The target was a type II toxin-antitoxin system HicA family toxin from Candidatus Daviesbacteria.

Target sequence: MPKIYTPKQVLSKFKKLGFVEDRQSGSHKILFHPQTQARAVIPVHIKELPKGTFAAILRESKITKKEFERV

Starting antibody Fv, numbered sequentially along each chain: VH: QVQLVQSGAEVKKPGSSVKVSCKASGGSISNVITSWVRQAPGQGLEWMGGISAILGVVNYAQKFQGRVTITADESTSTAYMELSSLRSEDTAVYYCARGDDEDRNYYLGFAVWGQGTLVTVSS VL: AIRMTQSPSSVSASVGDRVTITCRASQGIRKRLAWYQQKPGRAPKLLISTASNLQSGVPSRFSGGGSGRGFTLTISSLQLEDFATYYCQQSQSKVRTFGQGTKVEIK

A model of the two together, with the target as the first chain:
């Protein structure tokens, strides 16, 4: 079964991949990667990210699940 | 604090190549973008390219596309810039530069610079 | 590539003067702009990131402002050690560009 991640776990791993915080917009943190220009919009006021939400974050950020799990 | 130490000055003939190293001591190159910036005598700063070592992504300024190769070796914390087909106008000081590990928000400036490497291209 | 244009190219000033340097981008860069100081024979030094955020150890007489396309660096009371060349640099695109530089000289 796919692992369930928290917003804190996702933020930590994206930082290790080189994403920087652009801003926080209400209940979301907006990150971008300075080299790839990809963005990540991460909801931060929930306990666990729904599987569909996590998948969408990976797609928008252009980070593969393998890259994400490597850090 | 992280320090960037570059390889020594070089004198090259037109048409040859040069490879400059940039070793990070007191830190890692994995999570940062390491950039290369040159400055010809009496001229301004010119960004050449940069590398994200952890993602293996490299971007080049169009002016240098095809002549510059930027690589990184995470095991030695060393980035490299190789410039081929050298011309006299490539005579410059070449710097490596990167962001600060502690700058976590919107700060994208080059907080840490190497000492510079003079490359002289002459016949 | 995003072109960065600084003005003036040089300025002659005296200790105690207020100096303002401008930097304009060929397209919007939000606040993704840094300012550097460079003295002869030395690597550039980051003064300001994100248009207005003063780096640690940089004197408070330095300030930055602006967003979008227009930016300023201000030295409120010029000191002897401030005679140098100043560069702006955008980080909006993955291809960075510098302004051409502004030399601040003693009058």
């Amino acid at each position: 079964m796919p692992k369930i991640y928290t917003p804190k776990q996702v933020l930590s791993k994206f930082k290790k991949l080189g994403f920087v915080e652009d801003r926080q917009s209400g209940s979301h943190k907006i990150l971008f990667h300075p080299q790839t220009q990809a963005r990540a919009v991460i909801p931060v006021h929930i306990k666990e990210l729904p599987k569909g939400t996590f998948a969408a974050i990976l797609r928008e950020s252009k980070i593969t699940k393998k890259e994400f799990e490597r850090v | 604090q992280v320090q960037l130490v570059q390889s020594g000055a070089e004198v090259k003939k037109p048409g040859s190549s040069v490879k400059v190293s940039c070793k990070a001591s007191g830190g890692s190159i994995s999570n940062v973008i390491t950039s290369w910036v040159r400055q010809a005598p009496g001229q301004g700063l010119e960004w050449m390219g940069g590398i994200s070592a952890i993602l293996g992504v490299v971007n080049y300024a169009q002016k240098f596309q095809g002549r510059v190769t930027i690589t990184a070796d995470e095991s030695t914390s060393t980035a490299y810039m190789e410039l081929s087909s050298l011309r006299s106008e490539d005579t410059a000081v070449y710097y490596c530069a990167r962001g600060d590990d502690e700058d976590r928000n919107y700060y994208l400036g080059f907080a840490v610079w190497g000492q510079g490497t003079l490359v002289t291209v002459s016949s | 590539a995003i072109r960065m244009t600084q003005s003036p190219s040089s300025v002659s000033a005296s200790v105690g003067d207020r100096v303002t340097i401008t930097c304009r981008a060929s397209q919007g860069i939000r606040k993704r702009l840094a300012w550097y100081q460079q003295k002869p024979g030395r690597a550039p030094k980051l003064l300001i990131s994100t248009a207005s955020n003063l780096q640690s150890g940089v004197p408070s007489r330095f300030s930055g402002g602006g967003s979008g396309r227009g930016f300023t660096l201000t030295i409120s009371s010029l000191q002897l050690e401030d005679f140098a060349t100043y560069y702006c640099q955008q980080s909006q695109s993955k291809v960075r560009t510098f302004g051409q530089g502004t030399k601040v000289e003693i009058k």

All structures and changes in binding described here came from computation, and none was checked by experiment.

## Variant 1

With VH Y106H, predicted binding was essentially unchanged from the starting design, which remained the reference. Neither tyrosine nor histidine made a steady target contact from this CDR-H3 position, so exchanging the rings probably had little to disturb.

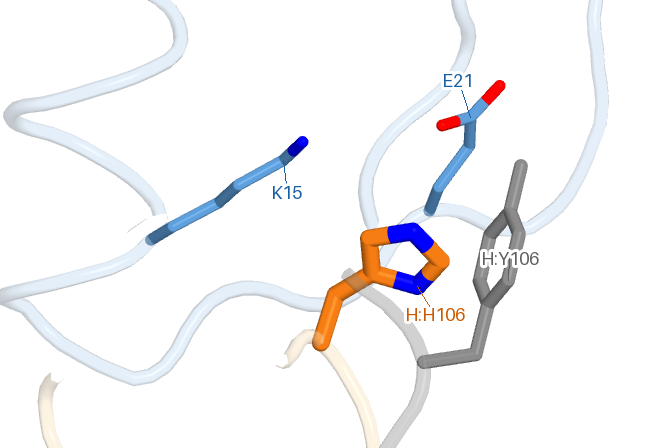
VH Y106H near target Lys15 and Glu21, with the old binder overlaid on the new pose, the old side chain gray, the new one orange and target residues blue. These views use one predicted model apiece and draw its polar contacts as dashes; the text follows the consensus of the predictions, so the two can differ.

## Variant 2

VH N31D with VH L55F made a far poorer predicted binder. In the reference, VH Asn31 lay against target Lys16, and VH Leu55 against target His33 and Ile63. The variant could not be placed reliably on the target. Aspartate might have suited the lysine and phenylalanine might have crowded the leucine's site, but their effects could not be separated.

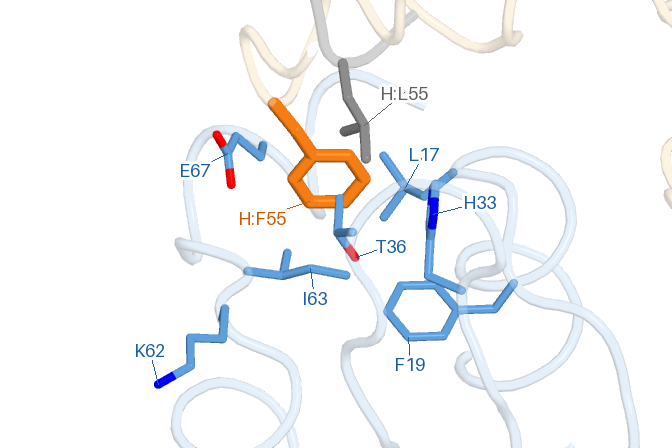
VH L55F among target Leu17, His33, Ile63 and Glu67.

## Variant 3

Computed binding went down with VH V58N and VL S93E. The original residues had only grazed the target, VH Val58 at Gln35 and VL Ser93 at Gln37. Such light contacts did not explain the loss, and the variant's pose was too uncertain to help.

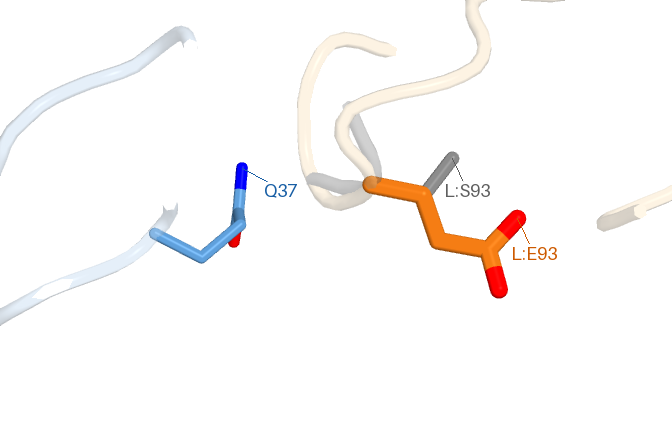
VL S93E beside target Gln37, with the variant overlaid on the earlier design's pose.

## Variant 4

VH R104E, VH Y106N and VL S93H together left predicted affinity about level. VH Arg104 had rested against target Lys15, positive beside positive, and glutamate turned that into a salt bridge. VH Asn106 had no steady partner, while VL His93 brushed target Pro34 and Gln37.

Elsewhere, VH Asn59 gained a hydrogen bond to target Gln35, and VH Leu108 reached target Val20. Exposed salt bridges often repay little beyond the cost of shedding water, which may be why the improved charge pairing brought no net benefit. The reference stayed.

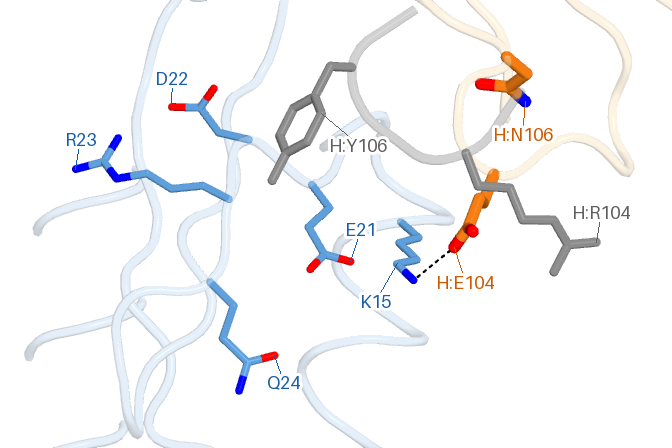
VH R104E and Y106N near target Lys15, Glu21 and Asp22.

## Variant 5

The pair VH L55M and VL R32P underperformed in silico. It replaced the leucine against target His33 and Ile63, along with an arginine that formed a salt bridge with target Asp22 and leaned on target Phe32. No dependable pose emerged. Proline could not supply that salt bridge and might have distorted CDR-L1, though the more flexible methionine could also have contributed.

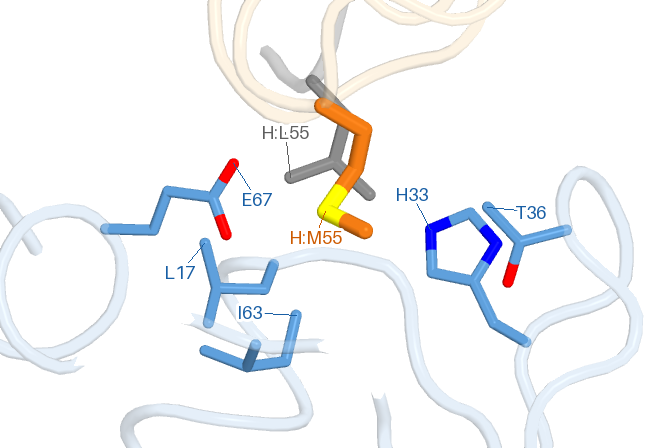
VH L55M beside target Leu17, His33 and Ile63.

## Variant 6

VH Y106R made no appreciable difference to computed binding. Where tyrosine had lacked a steady partner, arginine just reached target Lys16. VH Tyr107 gained a hydrogen bond to that lysine's backbone, VH Ile54 met target Arg70, and VH Leu108 met target Val20, but VH Asn31 lost its packing on Lys16. These shifts apparently balanced out, and the starting design was retained.

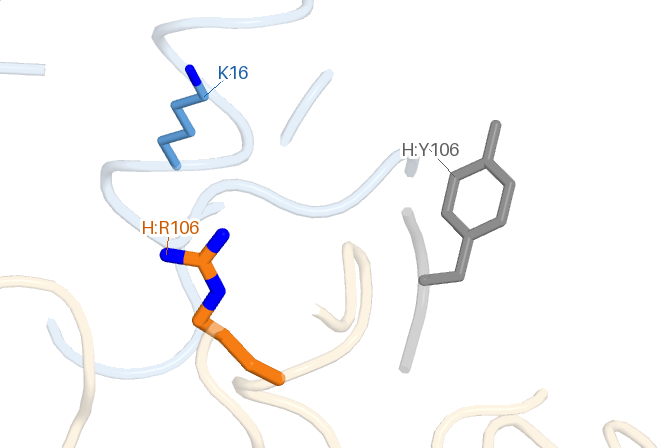
VH Y106R near target Lys16, with the old binder overlaid on the new pose.

## Variant 7

Predicted affinity decreased sharply with VH I54V and VH V58L. VH Ile54 had nestled against Leu17 in a target helix, while VH Val58 skimmed target Gln35. Shortening the first could have loosened hydrophobic packing, and enlarging the second could have disturbed CDR-H2. Without a trustworthy pose, both ideas remained conjecture.

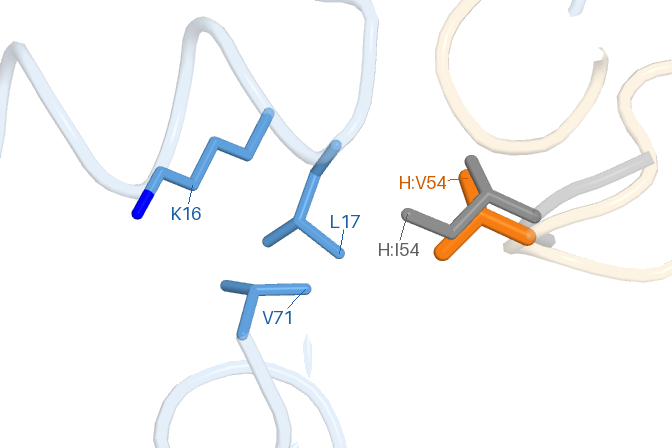
VH I54V near target Lys16, Leu17 and Val71.

## Variant 8

Combining VH N31Q, VH Y107P and VL R32Y gave stronger predicted binding, and this variant became the reference. At VH position 31, the longer glutamine packed against target Val71 instead of Lys16. VL Tyr32 traded the arginine's salt bridge to target Asp22 for a hydrogen bond and kept the contact with target Phe32, an aromatic neighbor well suited to its ring.

VH Pro107, like the tyrosine before it, made no steady contact. Next door, however, VH Tyr106 now hydrogen bonded to the backbone of target Lys15 and Lys16, and in CDR-H2, Ile54 gained contact with target Arg70. Proline may have stiffened CDR-H3 in a useful shape, but the credit belonged to the three substitutions jointly.

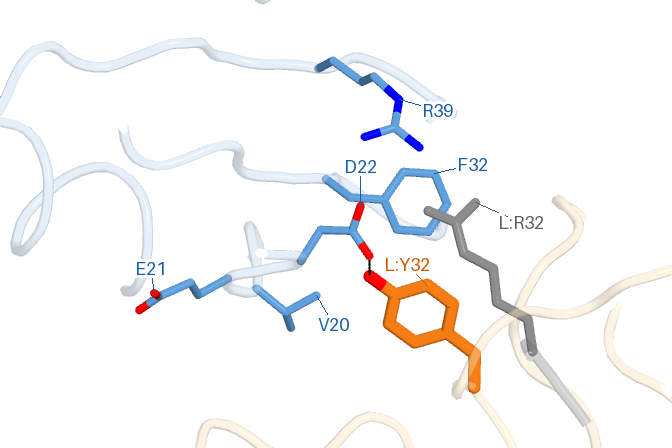
VL R32Y beside target Val20, Asp22 and Phe32.

## Variant 9

For VH Q31N with VH Y106H, computed binding held roughly steady, so variant 8 remained the reference. The restored asparagine only brushed target Lys16 and Val71. VH Tyr106 had rested on target Gly18 and hydrogen bonded to the backbone of Lys15, Lys16 and Gly18; histidine kept only the Lys15 bond. This suggested that neither the glutamine nor the tyrosine's additional contacts were essential.

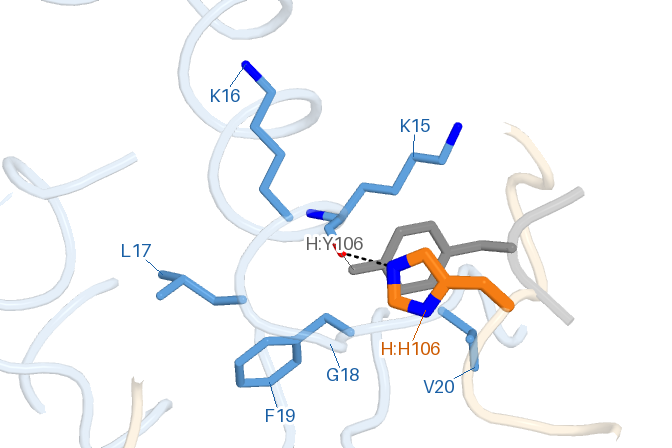
VH Y106H along the target segment from Lys15 to Val20.

## Variant 10

VH Q31Y, VH I54L and VL Y32R yielded a poorer predicted binder. VH Tyr31 still packed on target Val71, and VH Leu54 added target Glu67 to the existing Leu17 and Arg70 contacts. VL Arg32 regained the salt bridge to target Asp22 and still lay against Phe32. The contacts offered no clear reason for the decline, a reminder that touching more residues need not mean fitting better.

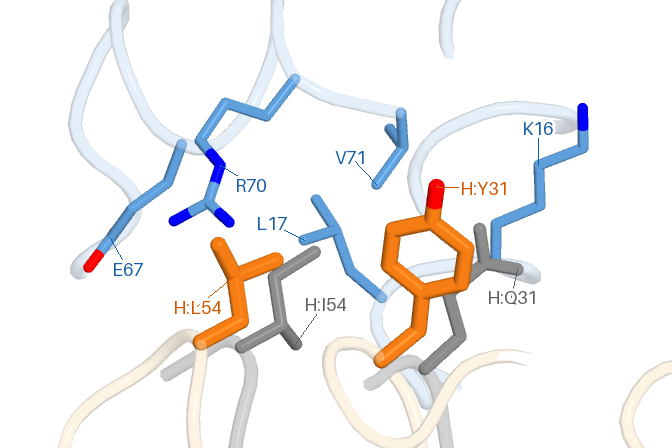
VH I54L and Q31Y near target Leu17, Glu67, Arg70 and Val71.

## Variant 11

Predicted binding was weaker with VL R30H and VL S93A. In the reference, VL Arg30 formed a salt bridge with target Asp22, whereas the shorter, mostly neutral histidine found no steady partner. VL Ala93 grazed target Pro34 and Gln37 just as serine had. VH Tyr106 also lost its hydrogen bonds to the backbone of target Lys15 and Lys16. The missing salt bridge was a plausible cause, though it was not tested alone.

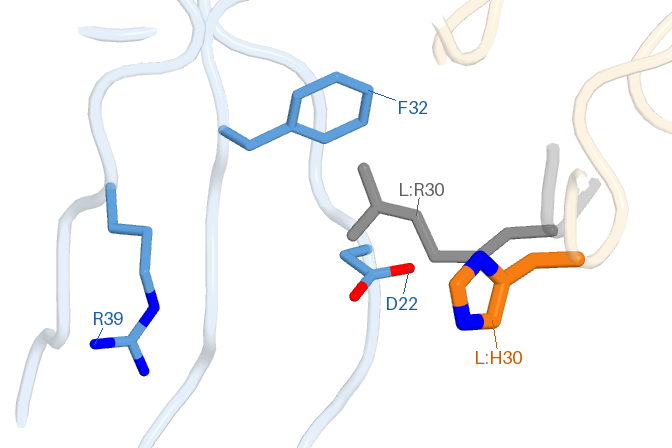
VL R30H near target Asp22, Phe32 and Arg39.

## Variant 12

VH S30T with VH Y106W outperformed the reference in silico and replaced it. Threonine lightly touched target Arg70, where serine had made no steady contact. Tryptophan kept the hydrogen bond to the target Lys15 backbone and the packing on Gly18, while giving up the tyrosine's other hydrogen bonds. Glycine leaves the backbone exposed, so a broad, flat indole may have covered it well, although the threonine could have shared in the gain.

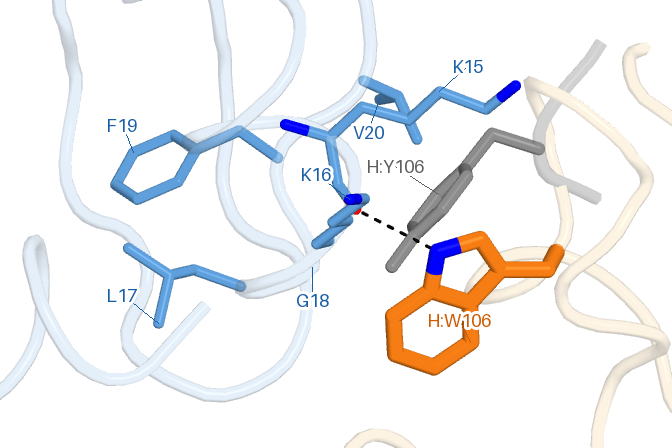
VH Y106W near target Lys15, Lys16 and Gly18.

## Variant 13

Computed binding went down steeply with VH I51L, VL S91L and VL K94Y. VH Ile51 had been at the fringe of target Gln35 and VL Ser91 at the fringe of target Phe32 and Pro34, while VL Lys94 lay along target Gln37. The variant's placement was unreliable. Added bulk in CDR-L3 might have crowded this part of the target, but no single substitution could be blamed.

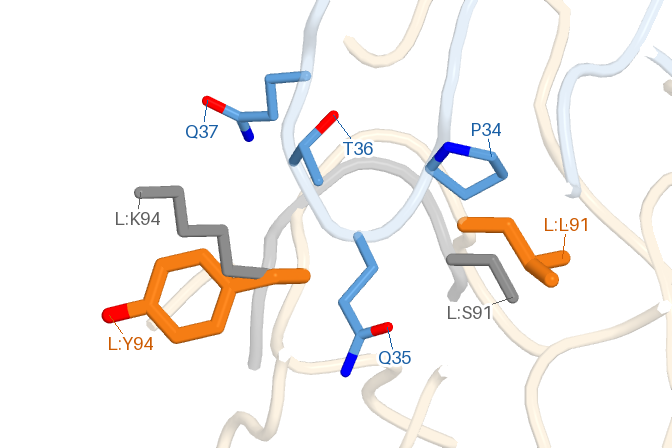
VL K94Y and S91L beside the target segment from Pro34 to Gln37.

## Variant 14

With VL S91G and VL K94R, predicted affinity decreased. Glycine preserved the serine's faint contacts with target Phe32 and Pro34. Arginine stayed against target Gln37 and added hydrogen bonds to the backbone of Gln35 and Thr36.

Across the interface, though, VH Trp106 lost its hold on target Lys15 and Gly18, and VH Leu108 came away from target Pro34. The local gain in CDR-L3 seemed to be outweighed by losses in CDR-H3, and variant 12 remained the reference.

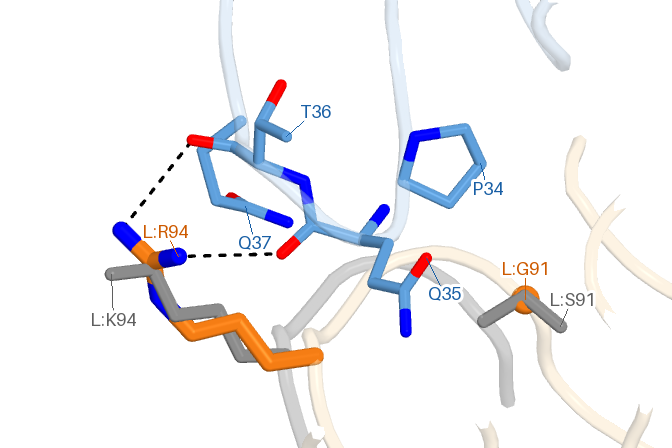
VL K94R and S91G near target Pro34, Gln35, Thr36 and Gln37.

## Variant 15

VH Q31T alone increased predicted affinity and was carried forward. In the variant 12 reference, glutamine had only skimmed target Lys16, Arg70 and Val71, and threonine just brushed Lys16 and Val71. The contacts did not explain the gain, though a compact, branched side chain may have had less flexibility to lose on binding.

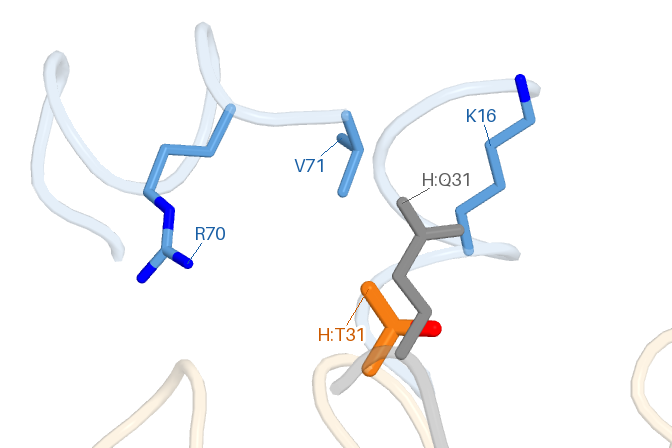
VH Q31T near target Lys16, Arg70 and Val71.

## What the predictions favored

Variant 15 was the best design overall, a far better predicted binder than the start, with a confidently modelled interface. It carried VH S30T, N31T, Y106W and Y107P, together with VL R32Y.

Final sequence: VH: QVQLVQSGAEVKKPGSSVKVSCKASGGSITTVITSWVRQAPGQGLEWMGGISAILGVVNYAQKFQGRVTITADESTSTAYMELSSLRSEDTAVYYCARGDDEDRNWPLGFAVWGQGTLVTVSS VL: AIRMTQSPSSVSASVGDRVTITCRASQGIRKYLAWYQQKPGRAPKLLISTASNLQSGVPSRFSGGGSGRGFTLTISSLQLEDFATYYCQQSQSKVRTFGQGTKVEIK

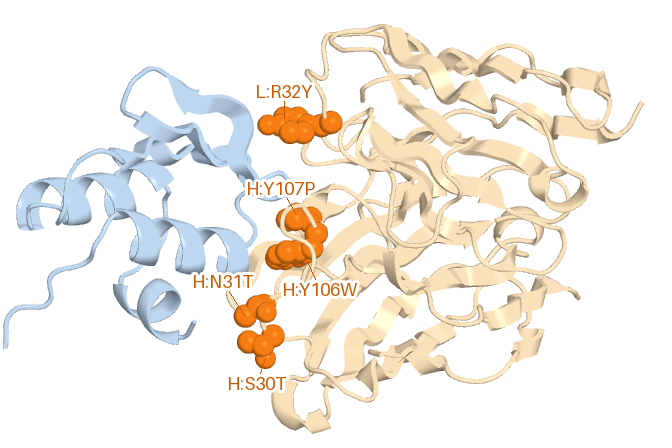
The whole final complex, with the target pale blue, the binder pale orange and side chains that differ from the start as orange spheres.

In this model, CDR-H2 held the target's Gln35 loop through backbone hydrogen bonds from VH Gly50 and Val57, with VH Ile33 packed alongside. VH Ile54 lay against target Leu17 and Arg70, VH Leu55 against target His33 and Glu67, and framework VH Glu74 formed a salt bridge with Arg70. The predictions favored keeping these aliphatic side chains, since every variant that altered CDR-H2 lost ground, always with more than one substitution present.

Over target Gly18, Val20 and Pro34, they favored a largely nonpolar CDR-H3 surface of Trp106, Pro107 and Leu108, with the tryptophan hydrogen bonded to the target Lys15 backbone. Compact threonine was preferred to glutamine at VH position 31. Reversing the charge at VH position 104 brought no computed benefit in the one combination tried.

Around target Asp22, they favored positive charge and hydrogen bond donors: VL Arg30 for the salt bridge, VL Lys31 for the Glu21 and Asp22 backbone, and VL Tyr32, whose ring also covered target Val20 and Phe32. VL Gln92 and Lys94 held target Gln37. The predictions argued against combinations that removed the VL Arg30 salt bridge, put proline at VL position 32, replaced VL Ser91 and Lys94, or gained local hydrogen bonds while CDR-H3 lost its grip.